The target is a bacterial protein containing a polymerase beta nucleotidyltransferase domain, and the sequence used may cover just one domain. Its binding site centres on a loop and the adjoining helices, where arginines lie alongside nonpolar and aromatic side chains.

Target sequence: MIDEQRLKQTVQHIVEAAHPSRVILFGSYGRNEATENSDLDLMIIQPRVENQIEEMIHLRQILGSIGIGIDLLIYSEAEFERRRRVPGTVHYWAHREGRTLYEAAH

Starting antibody Fv: VH: QVQLVQSGAEVKKPGASVKVSCKASGYTSTDDGTNWMRQAPGQGLEWMGWIDQETGKATYADKFQGRVTFTLDTSISTAYMELSRLRSDDTAVYYCARLEVDPNREFNEKWGQGTLVTVSS VL: DVVMTQSPLSLPVTLGQPASISCRSSQSLLDPDGIIGLHWYLQKPGQSPQLLIYLASKRAWGVPDRFSGSGSGTDFTLKISRVEAEDVGVYYCMQVYDVPYTFGQGTKLEIK

All structures were computed, and each mutation's effect was inferred from how a predictive model rated the interface, not from measurement. The prefixes H: and L: mark the antibody's heavy and light chains, each numbered sequentially, while target residues have no prefix. Each candidate was built on the best design so far, called the template, and compared with it.

The first candidate changed D to L at position L:31, in CDR-L1, and was predicted to boost binding. The aspartate had formed salt bridges with R82 and R83 but sat near the negatively charged E79. Leucine gave up the bridges and still rested against R83, while nearby L:D33 traded its hydrogen bond to Y75 for one to the V90 backbone. Relief of charge repulsion and the loop's new contacts may have outweighed the losses. This candidate became the template.

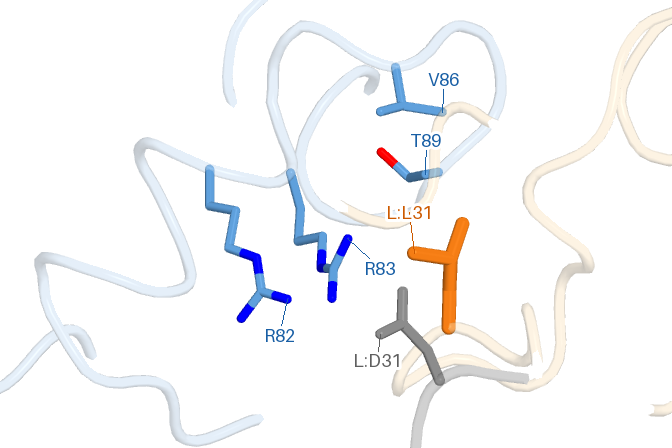
D to L at position L:31, with the old side chain in gray, the new in orange, and target residues R82, R83, V86 and T89 in blue. Throughout, dashed lines are the polar contacts of just the one model drawn; only those that persist from model to model count as bonds in the text.

Combining D to E at position H:52, L to M at position H:99 and H to I at position L:39 left predicted binding about the same. Glutamate preserved the salt bridge to R84, and methionine kept contact with P87 but lost Y92. At L:39, only a marginal contact with P87 disappeared. New contacts from H:D32 to Y92 and from H:V101 to W93 may have offset packing lost by the light chain. The template was unchanged.

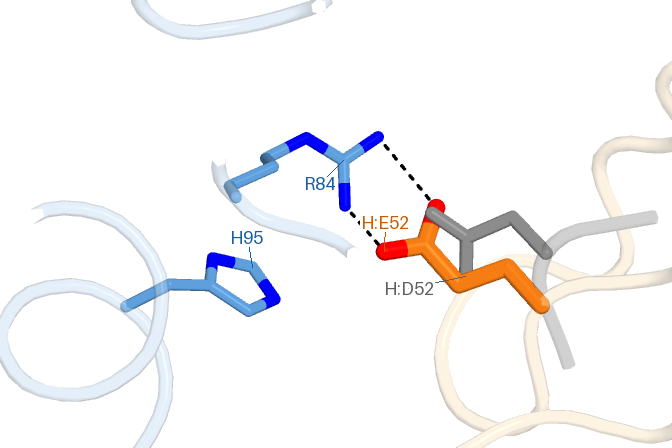
D to E at position H:52, with target residues R84 and H95.

A mutation in CDR-H3, R to V at position H:105, was predicted to diminish binding sharply. Although close to the like-charged R31, the arginine had lain against W93 and formed a salt bridge with E97. The short, uncharged valine made no lasting contact, suggesting that reach and charge were worth more here than relief from repulsion. Arginine stayed.

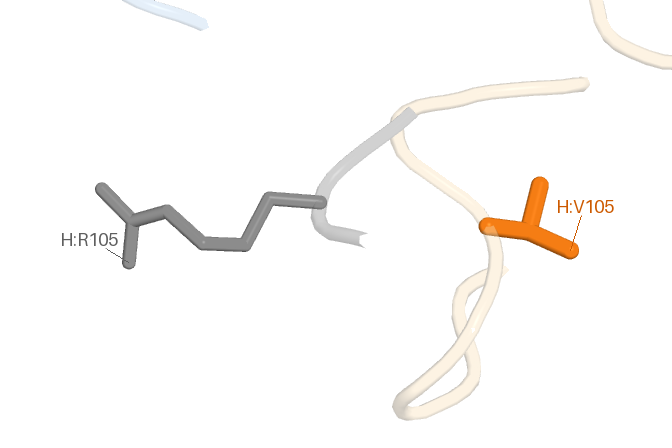
R to V at position H:105, with the old binder overlaid on the new pose and no target residue near enough to draw.

The next candidate carried D to K at position H:31, D to N at position H:102 and F to I at position H:107, which together were predicted to boost binding. Where aspartate had only grazed R96, the longer lysine lay along H95 and R96. Isoleucine kept the phenylalanine's contacts with P87, Y92 and W93, though not G88, and neither residue at H:102 engaged the target steadily. Nearby, H:D32 gained a salt bridge to R96 and H:V101 met W93. No single mutation could be credited, and all three entered the template.

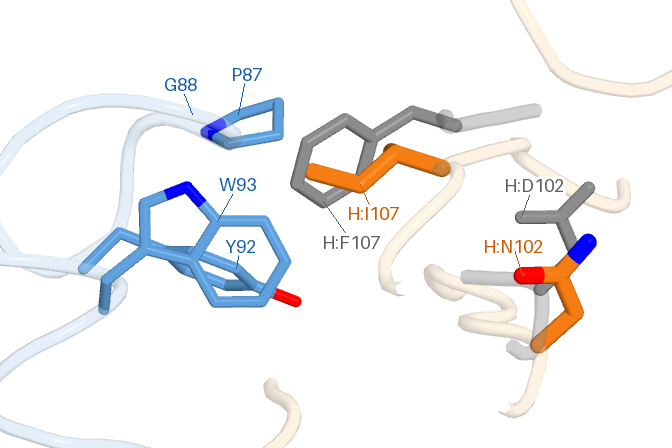
F to I at position H:107 and D to N at position H:102, with target residues P87, G88, Y92 and W93.

Changing P to Y at position L:32 was predicted to boost binding. Proline had touched E79, whereas tyrosine spread across T89, V90 and H91 and hydrogen-bonded to the V90 backbone. A broad ring with a polar tip plausibly suited this stretch, which offered both packing surface and an accessible backbone. The tyrosine was carried forward.

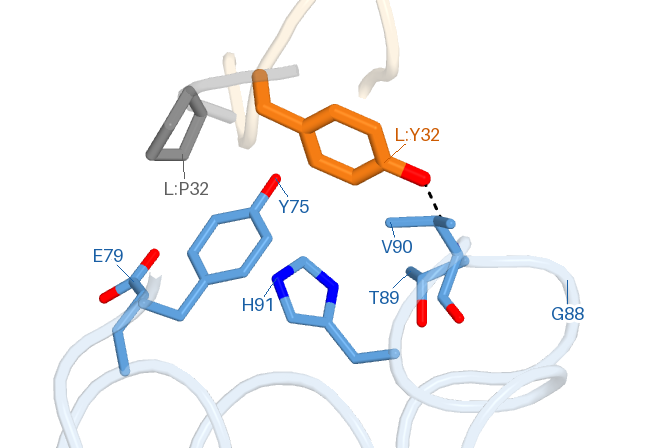
P to Y at position L:32, with target residues Y75, E79 and G88 through H91.

Together, D to I at position H:32, L to W at position H:99 and V to D at position H:101 were predicted to diminish binding greatly. Isoleucine still touched R96 but could not reproduce the aspartate's salt bridge to it or hydrogen bond to Y92. The new H:D101 took over both interactions, replacing a valine that had packed against W93 and R96, while tryptophan kept P87 and lost Y92. Moving a charge onto an aromatic surface may have been costly, as may the tryptophan's bulk. None was kept.

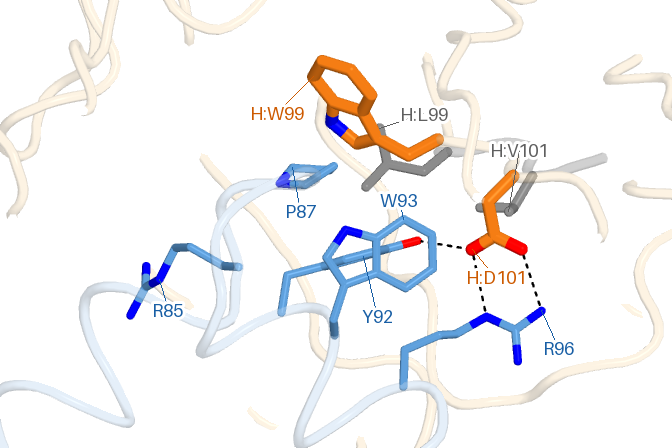
V to D at position H:101 and L to W at position H:99, with target residues R85, P87, Y92, W93 and R96.

A candidate with L to D at position H:99, I to F at position H:107 and P to L at position L:100 was predicted to diminish binding. The aspartate lost leucine's contact with P87 and hydrogen-bonded to Y92, which lost its bond to H:D32. Phenylalanine reached only P87, no longer covering Y92 and W93, and L:100 gained just a faint contact with R85. Since earlier templates had accommodated phenylalanine, the charge at H:99 was a plausible but unproven cause. The template stood.

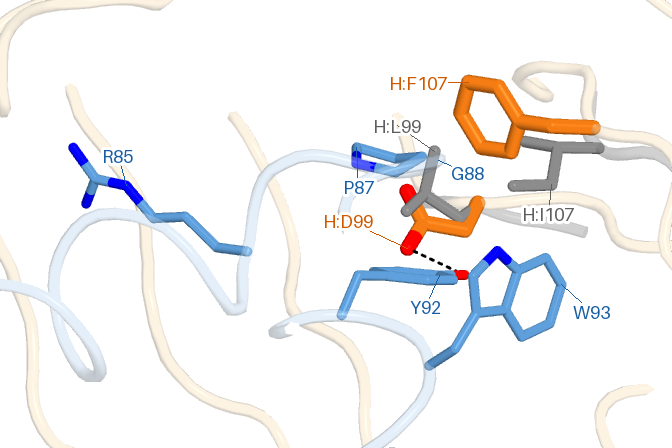
I to F at position H:107 and L to D at position H:99, with target residues R85, P87, G88, Y92 and W93.

Predicted binding hardly moved with I to N at position L:35. Isoleucine had made no consistent contact, and asparagine merely brushed G88, T89 and V90. The hydrogen bond to the V90 backbone passed from L:Y32 to L:D33, apparently an even exchange. The mutation was not adopted.

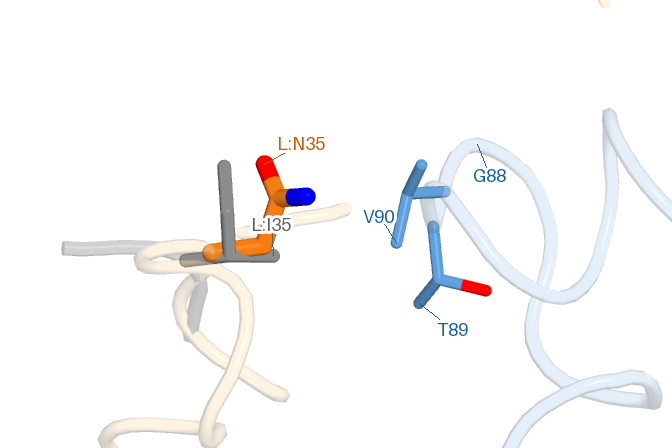
I to N at position L:35, with target residues G88, T89 and V90.

The combination of S to T at position H:29, T to G at position H:59 and L to V at position L:55 was predicted to diminish binding. Position H:29 stayed at the fringe of R96. Glycine, having no side chain, lost the threonine's hydrogen bond to R85, and L:Y101 also let go of that arginine. The shorter valine left G88 and only skimmed V86 and P87. Losses at either R85 or G88 could explain the result, and the candidate was set aside.

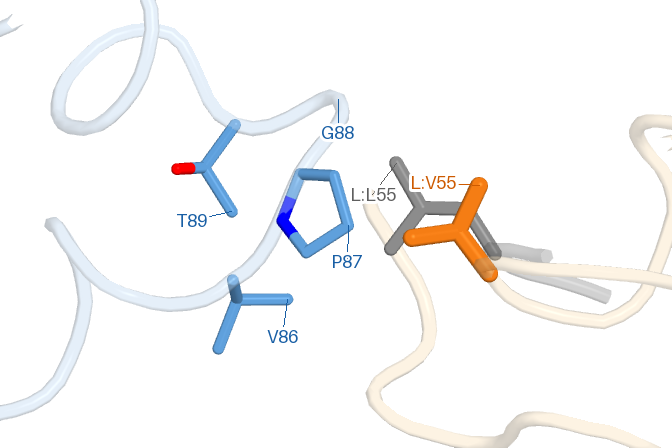
L to V at position L:55, with target residues V86, P87, G88 and T89.

On its own, S to W at position H:29 was predicted to diminish binding severely. Serine had made only glancing contact with R96. Tryptophan may have been too large for this part of CDR-H1, but the candidate could not be placed reliably on the target, so its contacts offered no explanation. Serine was retained.

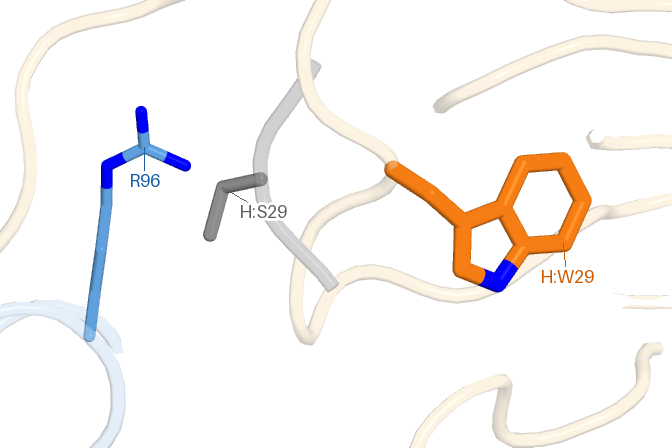
S to W at position H:29, with the candidate overlaid on the template's pose beside target residue R96.

In CDR-L2, L to N at position L:55 was predicted to diminish binding substantially. Leucine's packing against G88 gave way to a hydrogen bond with the P87 backbone, while L:Y32 shifted from T89 and V90 toward Y75 and E79. Glycine leaves room for a nonpolar partner to approach closely, and the results with both valine and asparagine suggested that leucine filled this room best. It remained in the template.

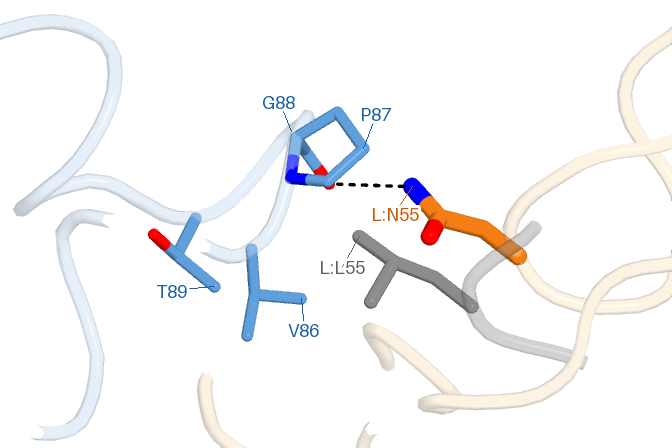
L to N at position L:55, with target residues V86, P87, G88 and T89.

No appreciable change in binding was predicted for V to I at position L:99, in CDR-L3. Both side chains scarcely reached R85, so the extra carbon seemed to add little. A backbone hydrogen bond from H:K31 to H95 disappeared at no evident cost. The template kept its valine.

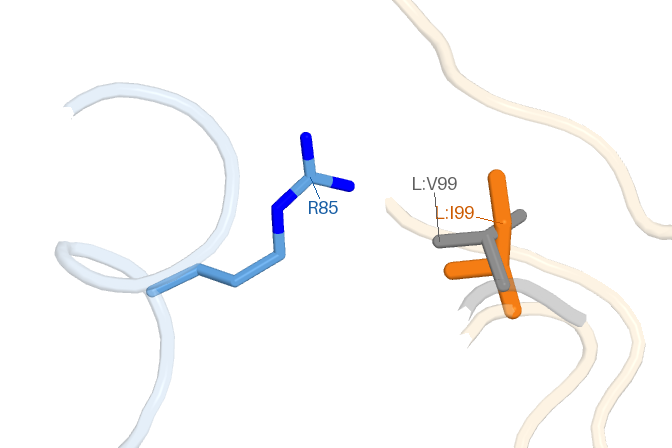
V to I at position L:99, with target residue R85.

Another candidate joined E to D at position H:54, L to F at position L:31 and Y to F at position L:32, and was predicted to diminish binding strongly. The first two mutations preserved a faint contact with H95 and packing against R83, respectively. At L:32, however, phenylalanine left T89, V90 and H91 for Q52 and Y75, and the hydrogen bond to V90 vanished. Tyrosine's hydroxyl may have held the ring in place, although this candidate did not isolate its effect. The mutations were dropped.

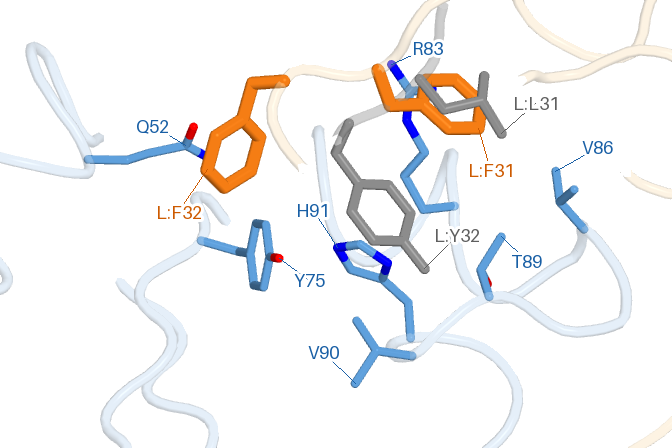
Y to F at position L:32 and L to F at position L:31, with target residues Q52, Y75, R83, V86, T89, V90 and H91.

The mutation I to L at position H:107 was predicted to diminish binding steeply. Isoleucine had nestled against P87, Y92 and W93, whereas leucine yielded no dependable model of the complex. The two differ only in branching, and phenylalanine had also fitted here, so the contacts left this result unexplained. Isoleucine stayed.

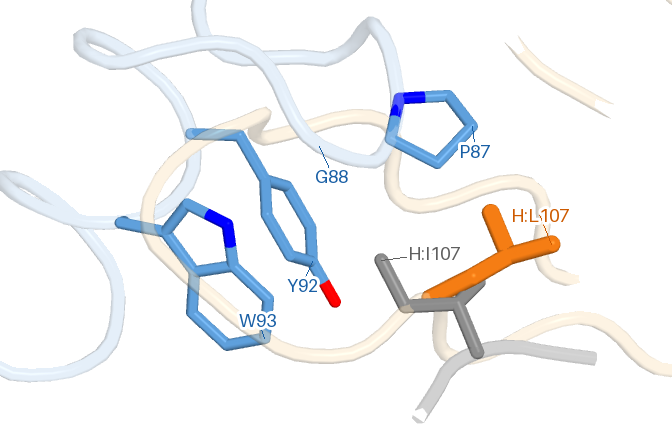
I to L at position H:107, with the candidate overlaid on the template's pose beside target residues P87, G88, Y92 and W93.

Introducing K to E at position H:31, L to D at position H:99 and Y to D at position L:32 was predicted to diminish binding. Glutamate kept contact with R96 but lost H95. The aspartate at H:99 still touched P87 and Y92 and again hydrogen-bonded to the latter, while H:D32 lost its bonds to Y92 and R96. At L:32, aspartate left the tyrosine's patch and sat against Y75, near the like-charged E79. Any of these acidic residues could have contributed, and none was carried forward.

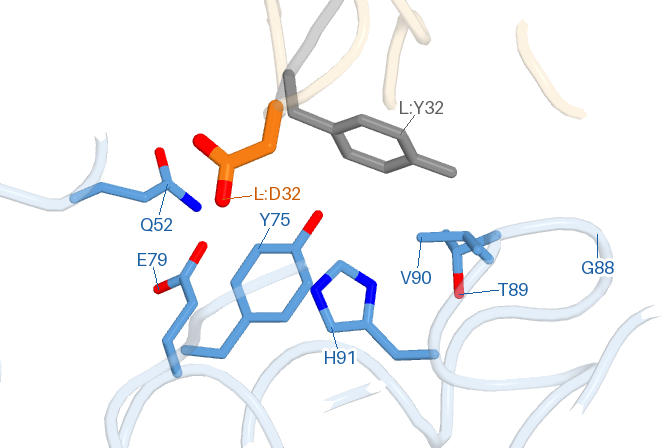
Y to D at position L:32, with target residues Q52, Y75, E79 and G88 through H91.

Tested alone, H to I at position L:39 left predicted binding essentially unchanged. Isoleucine lay against P87 as histidine had, and H:V101 picked up a contact with Y92. The histidine ring therefore seemed dispensable, but with no gain the template stayed as it was.

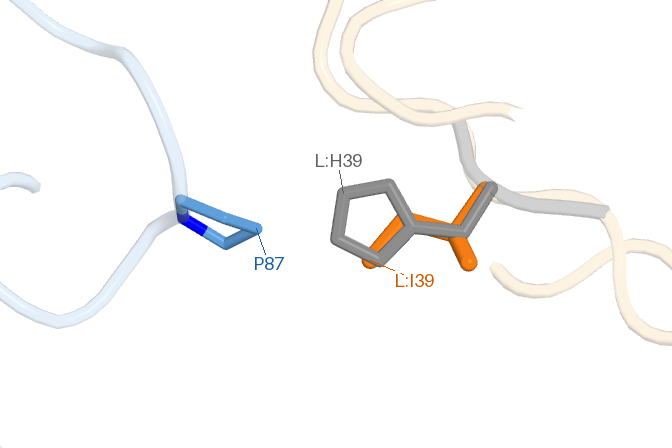
H to I at position L:39, with target residue P87.

The best design overall was the template completed by P to Y at position L:32. It also carried D to L at position L:31, D to K at position H:31, D to N at position H:102 and F to I at position H:107. Together these mutations were predicted to boost binding greatly over the start, and the interface was modelled with confidence.

Final antibody Fv: VH: QVQLVQSGAEVKKPGASVKVSCKASGYTSTKDGTNWMRQAPGQGLEWMGWIDQETGKATYADKFQGRVTFTLDTSISTAYMELSRLRSDDTAVYYCARLEVNPNREINEKWGQGTLVTVSS VL: DVVMTQSPLSLPVTLGQPASISCRSSQSLLLYDGIIGLHWYLQKPGQSPQLLIYLASKRAWGVPDRFSGSGSGTDFTLKISRVEAEDVGVYYCMQVYDVPYTFGQGTKLEIK

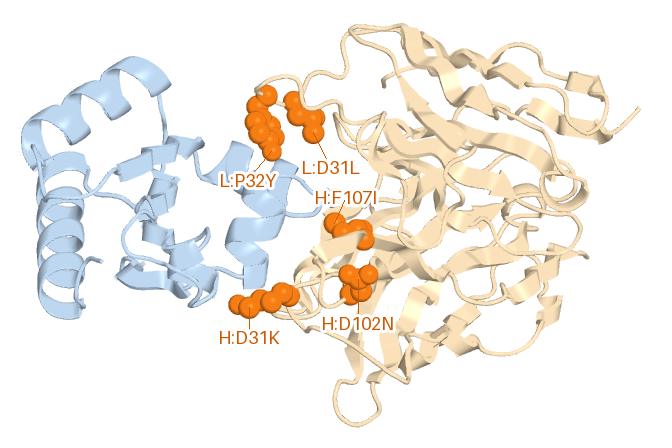
The final complex, with the target in pale blue, the binder in pale orange and side chains that differ from the start as orange spheres.

Against this target, the predictions favored close nonpolar packing at the centre of the site: H:L99 and H:I107 on P87 and Y92, H:I107 and H:V101 on W93, and L:L55 on G88. In CDR-L1, single mutations supported leucine over aspartate at L:31, beside R83, and tyrosine at L:32, covering T89 through H91 and bonding to the backbone. Around this centre, the favored design paired H:R105 with E97, H:D32 with R96, H:D52 with R84 and L:D98 with R82. It also laid H:K31 along H95 and R96, and held R85 with the rings of H:W50 and L:Y101 and a hydrogen bond from H:T59.

The predictions disfavored valine at H:105, tryptophan at H:29, asparagine at L:55 and even leucine at H:107. Combined mutations argued less directly against a charged or bulky residue at H:99 and against losing the tyrosine hydroxyl at L:32. Despite the site's many arginines, extra negative charge was not favored in itself: acidic side chains appeared best placed where they met a specific arginine, clear of E79 and the nonpolar centre.